The target is the endoribonuclease L-PSP: MSSINRYNVNEEYAYSGIVEAGDFVFLSFCVGNVGASIENQINGALDDMENRLAKLNLTLQSVVKVDVLLKDAWNIPVMEKVFKERFKGTYPARKTIQTEFAHIGGPDGLHVQIDAIAYKK

The starting design is an 88-residue minibinder: MSEKEVEEAIKLAKEVIKKILKEGGYSEDSDAYQDLKEILDYLEKKKSFSEKEVKKAIRKLLVTMNSNGIFMKKKFMPGYLELVKILQ

Predicted starting complex, target first:
């Protein structure tokens, strides 16, 4: 039987933080350090991502696709700087957009969300 | 961080977790509840913390709140923001 496993399920908002489906792992939006500088928030989102992947013995190097959502596109160079530091040459496919976030009740200081797809090998 | 600041940070972290476990509506078998309970047990069992140890625990707490979407609930946001400030 092909298995689909779900972790960090949020019943109130109807999403899974992690969906493991065959060889692929899907991560819902990753965030972190909300209220801090944009550089800290980008690193916090990648820390969140690393934590979720670790449940499945995966690392950032397992990530093959990201969508980066930024409140302010002027922060793309900062996001790219952090990506160079964290992915260390093994870069995922990436879409980057500027957008208003769907979470209306979210914190005023939320400036980045990153979702991801990882490949287990 | 001073020894007093370490103690205050630990107290805050415990209070944040306890509020979530009491008021969050998470079932005891959910990932959110189990992950938070594990952190709370660690914080209650250990009698003293270095600055490095308390920051590591707070970082784990924040990541747990992020990964489980807990920060999106307004009643938990003030505690979340206080914890972020401690790590800055």
């Amino acid at each position: 039987m092909s298995s689909i496993n779900r972790y960090n399920v949020n019943e109130e908002y109807a999403y899974s933080g992690i969906v493991e489906a065959g060889d692929f792992v899907f991560l819902s939006f990753c965030v972190g350090n909300v209220g801090a500088s944009i550089e800290n928030q980008i690193n916090g989102a990648l820390d969140d991502m690393e934590n979720r992947l670790a449940k499945l013995n995966l690392t950032l190097q397992s990530v093959v696709k990201v969508d980066v959502l930024l409140k302010d596109a002027w922060n793309i160079p900062v996001m790219e700087k952090v990506f160079k530091e964290r992915f260390k040459g093994t870069y995922p496919a990436r879409k980057t957009i500027q957008t208003e976030f769907a979470h209306i009740g979210g914190p005023d200081g939320l400036h980045v969300q990153i979702d991801a797809i990882a490949y287990k090998k | 961080m001073s020894e007093k600041e370490v103690e205050e940070a630990i107290k805050l972290a415990k209070e944040v977790i306890k509020k979530i476990l009491k008021e969050g509506g998470y079932s005891e078998d959910s990932d959110a509840y189990q992950d938070l309970k594990e952190i709370l047990d660690y914080l209650e069992k250990k009698k003293s913390f270095s600055e490095k140890e308390v920051k590591k625990a707070i970082r784990k707490l924040l990541v747990t709140m992020n990964s489980n979407g807990i920060f999106m609930k307004k009643k938990f946001m003030p505690g979340y923001l206080e914890l972020v400030k401690i790590l800055q």

The site combines a polar helix face, carrying target Asp48, Asn51 and Lys55, with loops that offer aromatic side chains and exposed backbone. The binder's second and third helices meet the polar face, while the following loop and fourth helix lie against the target's loops. All structures and outcomes here are computed predictions, and none has been tested experimentally.

## Candidate 1: N66S

Binder Asn66, in the third helix, hydrogen-bonds to the backbone of target Val31 and rests against Val31 and Asp48. According to the prediction, N66S makes the binder better at holding the target, so this candidate becomes the parent sequence.

Serine keeps the same contacts, while binder Phe71 loses touch with target Phe29. The contacts don't explain the gain, though a shorter side chain may make the bond with less crowding.

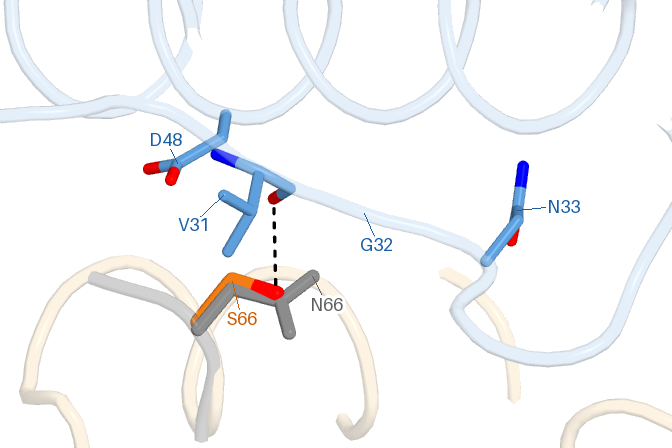
N66S beside target Val31 and Asp48, with the old side chain in gray, the new one in orange and target residues in blue. Here and below, any dashes link polar atoms that lie close in one sampled model; some don't hold up in repeat predictions, and the text doesn't count them.

## Candidate 2: D31T+Y80F

Binder Asp31, in the second helix, hydrogen-bonds to the backbone of target Asn8. Binder Tyr80, in the fourth, does likewise with target Asn33 and Val34. The binder bearing D31T+Y80F is predicted to stick far worse than the parent sequence.

No reliable bound arrangement emerges. Both substitutions alter hydrogen-bonding groups, and this pair alone cannot separate their effects.

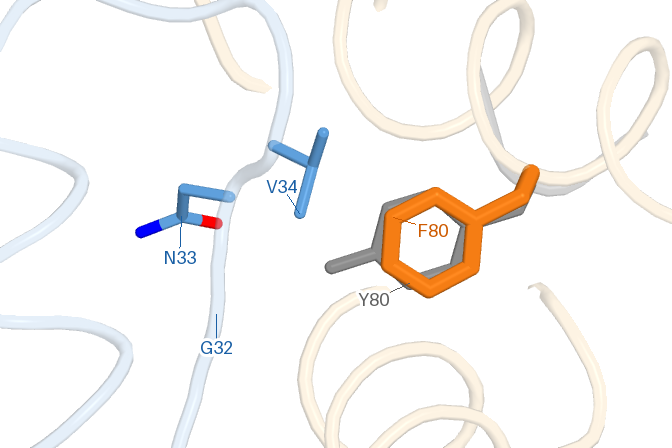
Y80F beside target Gly32, Asn33 and Val34.

## Candidate 3: Q88K

Gln88, the binder's C-terminal residue, lies against target Ala36. The Q88K variant is expected to bind the target worse and is set aside.

Lysine still touches Ala36, so the contacts offer no explanation. A positive charge may simply suit this spot poorly.

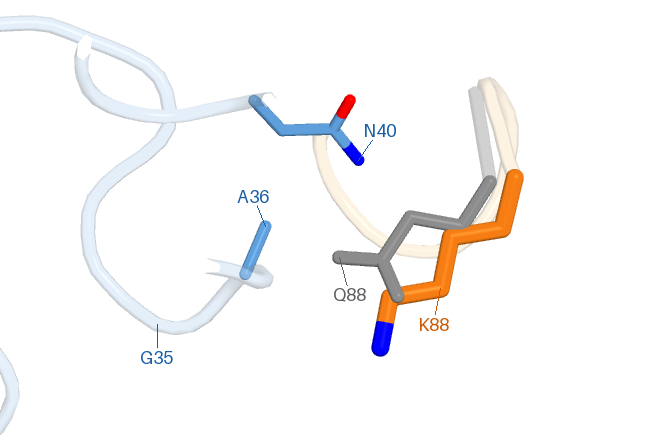
Q88K near target Gly35, Ala36 and Asn40.

## Candidate 4: V84F

Let's talk about V84F, which enlarges a fourth-helix valine resting on target Asn33. It hurts predicted binding, so valine stays.

Phenylalanine reaches target Ala36 as well, and binder Lys60 gains a hydrogen bond to target Asn51. However, binder Tyr80 loses its hold on target Val34, and binder Ser66 fits less closely against target Val31. The ring probably nudges these neighbors out of place.

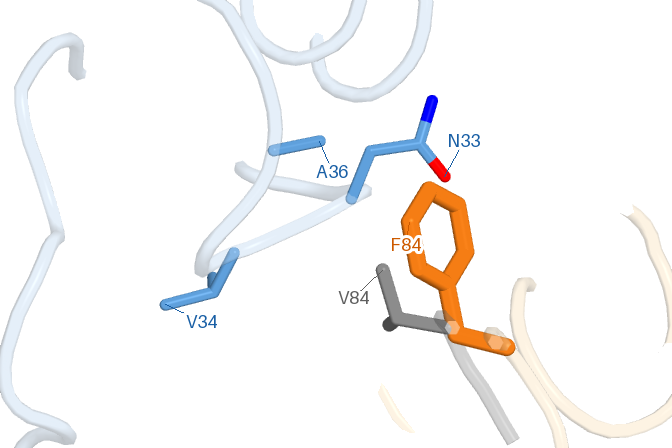
V84F beside target Asn33, Val34 and Ala36.

## Candidate 5: G69Y

Gly69, in the loop after the binder's third helix, only grazes target Asn10 and Tyr15. According to the prediction, G69Y makes the binder worse at holding the target, and it is dropped.

Tyrosine meets target Tyr15, Ser28 and Phe29, hydrogen-bonding to Arg52 and the Phe29 backbone. Meanwhile, binder Met72 trades target Tyr13 and Tyr15 for His103. Displacing that methionine, or losing glycine's backbone freedom, may outweigh the added contacts.

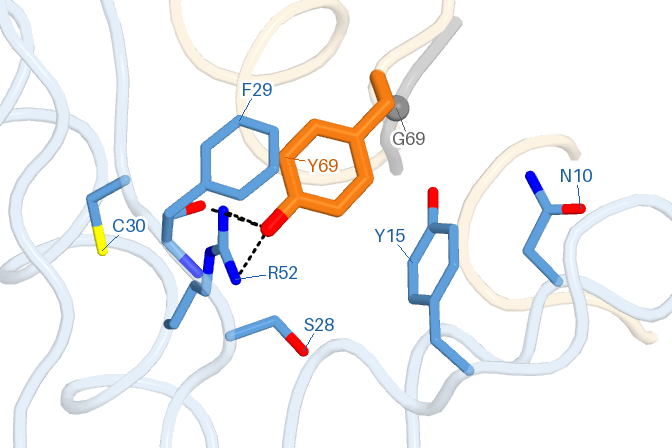
G69Y among target Tyr15, Ser28, Phe29 and Arg52.

## Candidate 6: S67H

Binder Ser67, in the third helix, hydrogen-bonds to target Asp48 and Asn51, and through its backbone to target Asn8. The binder bearing S67H is modelled to stick far worse than the parent sequence.

It has no dependable placement on the target. The histidine ring is probably too big for the space where serine's hydroxyl makes its bonds.

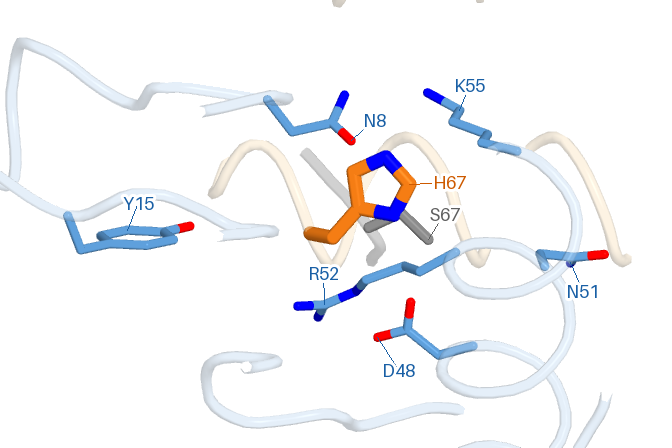
S67H among target Asn8, Asp48, Asn51 and Arg52.

## Candidate 7: S67H+M72Y

This candidate pairs the same Ser67 substitution with one at binder Met72, a loop residue nestled against target Tyr13, Tyr15 and Phe29. The S67H+M72Y variant binds far worse in the prediction, and neither change is kept.

Again the complex is uncertain. S67H alone does comparable harm, so we learn only that tyrosine fails to rescue it.

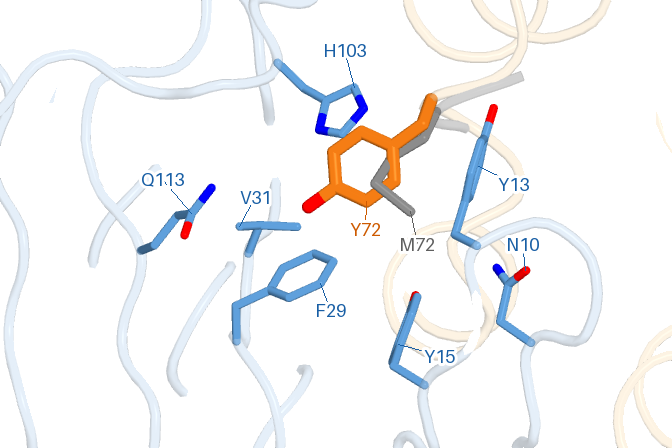
M72Y, laid onto the parent's pose, near target Tyr13, Tyr15 and Phe29.

## Candidate 8: M77V

Let's talk about M77V, in the binder's fourth helix, where methionine brushes target Gly105 and Gly106. It leaves predicted binding about the same, and the parent sequence stands.

Valine touches target Pro107, and binder Lys60 gains a hydrogen bond to target Asn51. Apparently these contacts bring little net benefit.

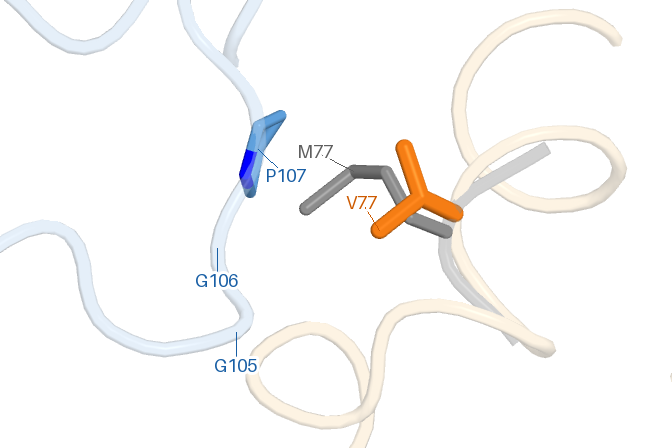
M77V beside target Gly105, Gly106 and Pro107.

## Candidate 9: S66R

Binder Ser66 sits against target Val31 and Asp48, bonding to the Val31 backbone. According to the prediction, S66R makes the binder far worse at holding the target.

No convincing complex forms in the model. Arginine could in principle pair with Asp48, but there is probably no room for such a long side chain.

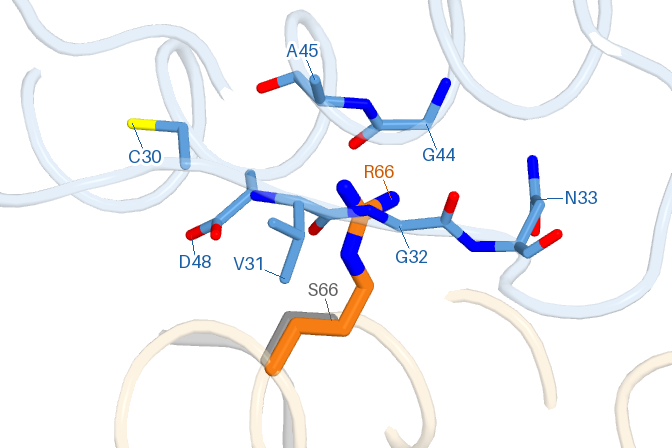
S66R, laid onto the parent's pose, among target Val31, Gly44, Ala45 and Asp48.

## Candidate 10: S66A+S67T

Both binder serines change here: Ser66, bonded to the backbone of target Val31, and Ser67, bonded to target Asn8, Asp48 and Asn51. The binder bearing S66A+S67T is expected to stick far worse than the parent sequence.

Alanine touches Val31 but loses the hydrogen bond. Threonine keeps the Asp48 and Asn51 bonds and presses against target Asn8 and Arg52. Binder Asn68 gains a bond to Asn8, while binder Asp35 loses its salt bridge to target Lys55. The missing hydroxyl, the added methyl or both could be responsible.

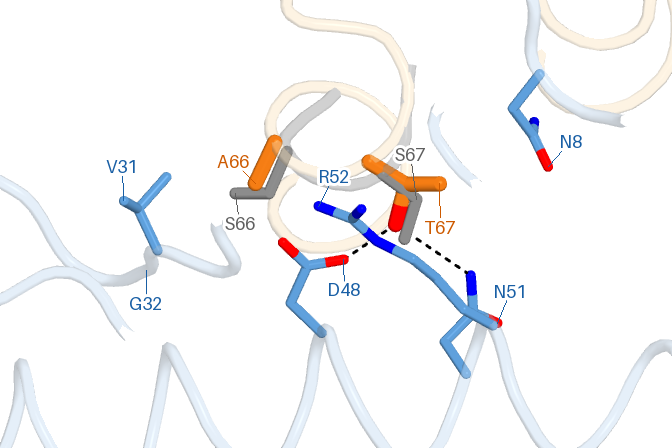
S66A+S67T near target Asn8, Val31, Asp48, Asn51 and Arg52.

## Candidate 11: V63R+M72I

Binder Val63, in the third helix, contacts target Asp47 and Asn51, while binder Met72 lies against target Tyr13, Tyr15 and Phe29. The V63R+M72I variant is predicted to bind far worse and is discarded.

Its position on the target is unresolved. Arginine may crowd the helix face, or branched isoleucine may fit the aromatic patch poorly.

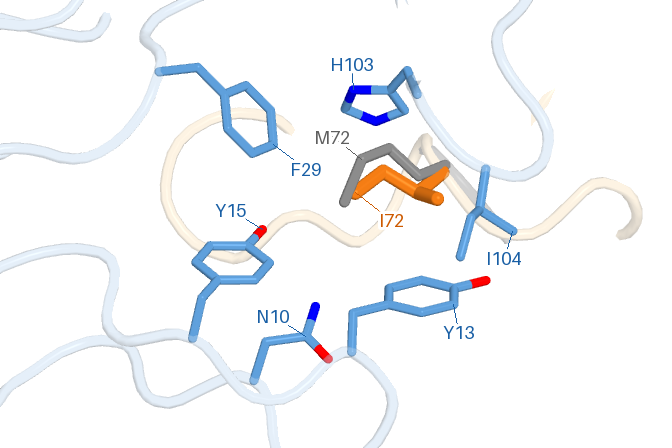
M72I near target Tyr13, Tyr15, Phe29 and His103.

## Candidate 12: Y80F

Let's talk about Y80F on its own. It removes the binder hydroxyl that bonds to the backbone of target Asn33 and Val34. This badly hurts predicted binding, so tyrosine stays.

The ring still rests on Val34, but the hydrogen bonds vanish, suggesting that the hydroxyl is an anchor. That loss could also be enough to explain candidate 2.

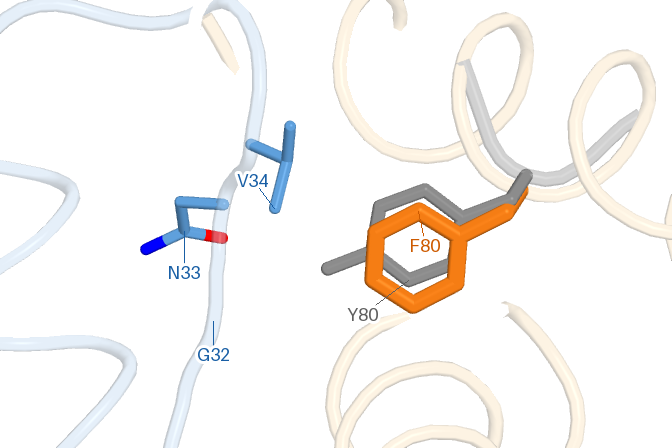
Y80F beside target Gly32, Asn33 and Val34.

## Candidate 13: L62V

Binder Leu62, in the third helix, makes only glancing contact with target Asn33. According to the prediction, L62V makes the binder no better or worse at holding the target, and leucine is retained.

Valine is similarly peripheral, which probably explains the tolerance. Binder Gln88 gains a hydrogen bond to target Asn40 without evident benefit.

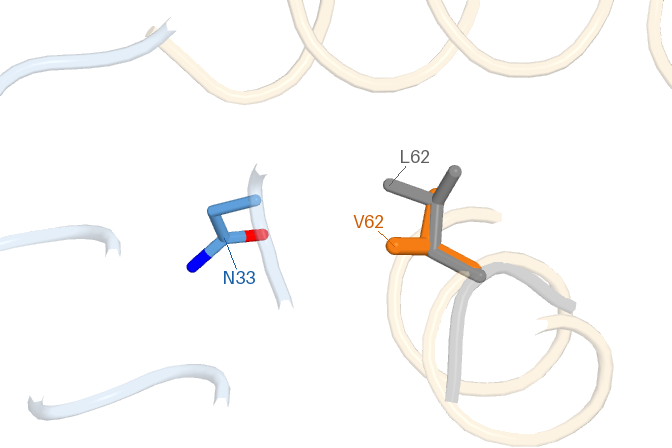
L62V near target Asn33.

## Candidate 14: V84A

This substitution trims binder Val84, which leans on target Asn33. The binder bearing V84A is computed to stick worse than the parent sequence.

Alanine makes no lasting contact with the target. Since phenylalanine also fares worse, this position seems to need enough bulk to reach Asn33 without disturbing its neighbors.

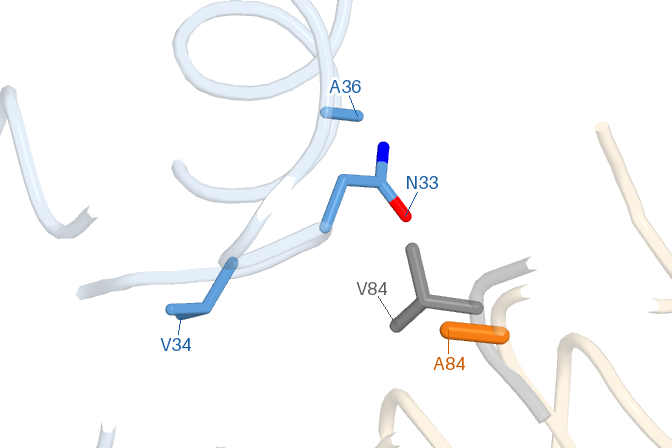
V84A beside target Asn33, Val34 and Ala36.

## Candidate 15: F71W

Phe71, in the binder's loop, rests against target Val31. The F71W variant is predicted to bind better and becomes the parent sequence.

Tryptophan keeps Val31 and also reaches target Val34 and Leu110, so its larger ring probably fills a hydrophobic hollow more completely. Elsewhere, binder Lys60 bonds to target Asn51, and binder Lys73 meets target Tyr13.

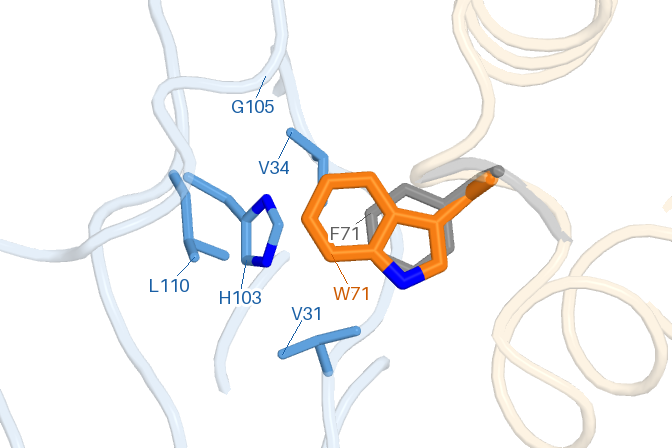
F71W among target Val31, Val34 and Leu110.

## Candidate 16: V63A

Let's talk about V63A, which shrinks the binder residue facing target Asp47 and Asn51. It helps predicted binding and is carried forward.

Alanine keeps both contacts. Binder Arg59 now forms a salt bridge with Asp47, though it also nears the like-charged target Arg86. Target Asn8 swaps its hydrogen-bond partner from binder Ser67 to Asn68, and binder Lys73 leaves target Tyr13. A smaller side chain may let the helices settle closer, consistent with the poor showing of the pair containing V63R.

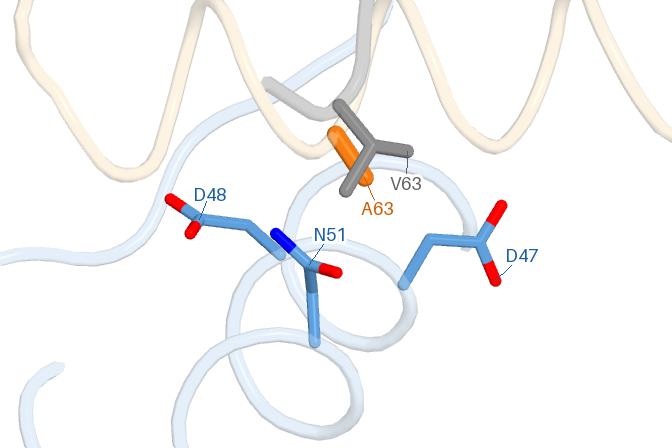
V63A facing target Asp47, Asp48 and Asn51.

## Candidate 17: M77E+Q88M

Binder Met77 now touches target Gly105, while binder Gln88 skims target Ala36 and Asn40. According to the prediction, M77E+Q88M makes the binder better at holding the target, and both substitutions join the parent sequence.

Glutamate rests on target Pro107, and methionine lies across target Asn33, Ala36 and Asn40. Binder Trp71 gains target Phe29, Gly106 and Pro107, while binder Met72 loses target His103. Closer packing along these loops is a plausible cause, but neither substitution can be credited separately.

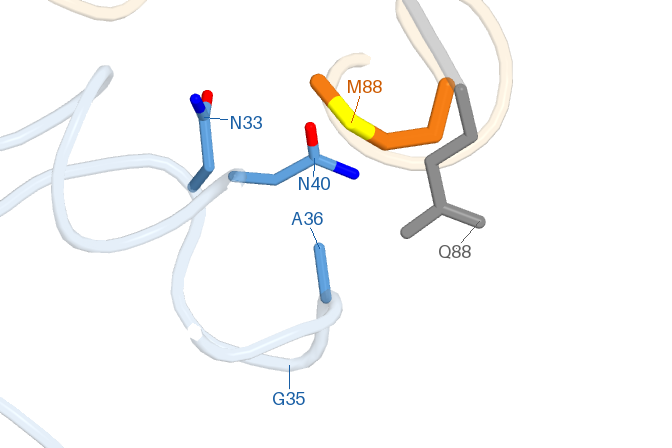
Q88M beside target Asn33, Ala36 and Asn40.

## Candidate 18: D31T

Binder Asp31 hydrogen-bonds to the backbone of target Asn8 and, in this parent sequence, forms a salt bridge with target Lys55. The binder bearing D31T is expected to stick worse, so aspartate stays.

Threonine touches Lys55 but makes neither interaction, and Asn8 switches from binder Asn68 back to the Ser67 backbone. The missing carboxylate is the likely cost.

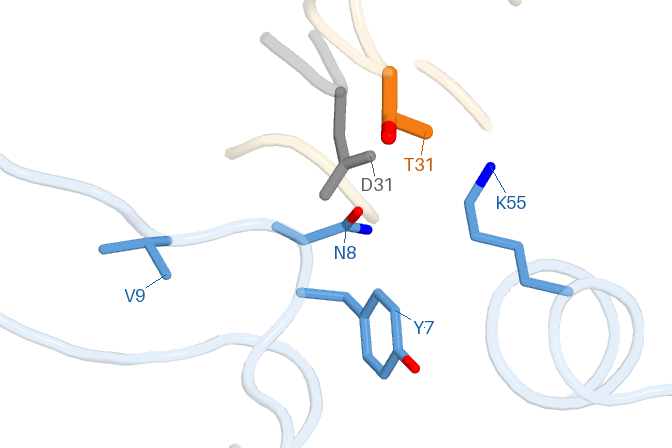
D31T near target Tyr7, Asn8, Val9 and Lys55.

## Candidate 19: S67N

Binder Ser67 hydrogen-bonds to target Asp48 and Asn51 and touches target Arg52. The S67N variant binds far worse in the model and is not kept.

Asparagine retains only the Arg52 contact, and binder Ala63 loses target Asp47. As with histidine, a larger polar group seems unable to reproduce serine's close fit.

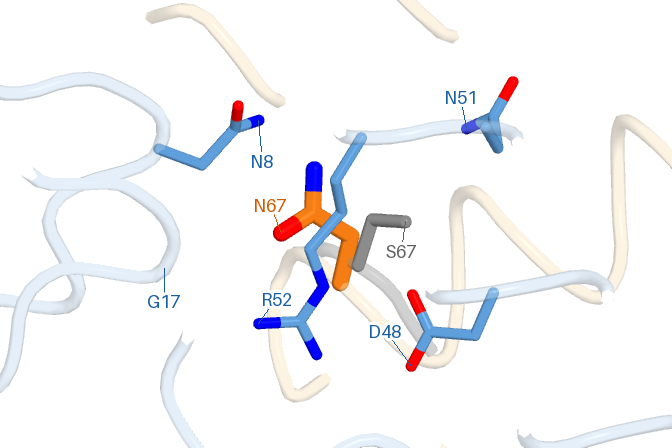
S67N among target Asp48, Asn51 and Arg52.

## What this target wants

The best design carries V63A+N66S+F71W+M77E+Q88M and is predicted to bind far better than the start, with a confidently modelled interface.

Its sequence is: MSEKEVEEAIKLAKEVIKKILKEGGYSEDSDAYQDLKEILDYLEKKKSFSEKEVKKAIRKLLATMSSNGIWMKKKFEPGYLELVKILM

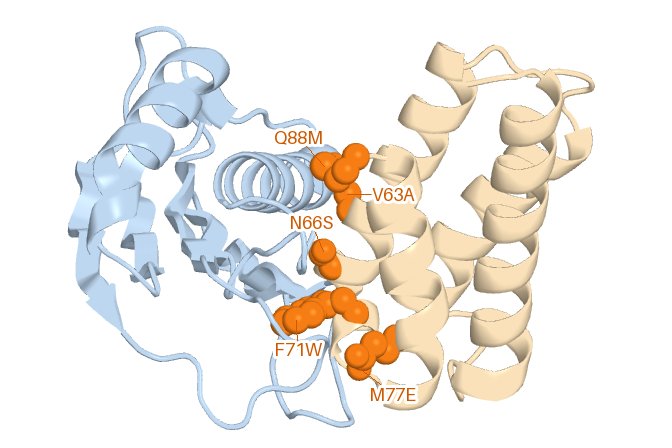
The final complex, with the target in pale blue, the binder in pale orange and the substituted side chains as orange spheres.

Along the binder's third helix, the predictions favor small side chains: alanine at 63, serine at 66 to bond with the backbone of target Val31, and serine at 67 to bond with target Asp48 and Asn51. Complementary charges surround them, with binder Asp31 and Asp35 facing target Lys55, and binder Arg59 facing target Asp47.

Against the target's loops, they favor tryptophan at binder position 71 to cover hydrophobic surface, tyrosine at 80 to bond with exposed backbone, and a medium-sized valine at 84. Binder Met72 covers the target's aromatic patch, though it is never varied alone, and binder Glu77 and Met88 are supported only as a pair.

The predictions argue against bulky residues at binder positions 66, 67, 69 and 84, alanine at 84, lysine at 88, and removing the Tyr80 hydroxyl or Asp31 carboxylate. Extra contacts alone are a poor guide here: added bulk appears to pay only where the target has room for it.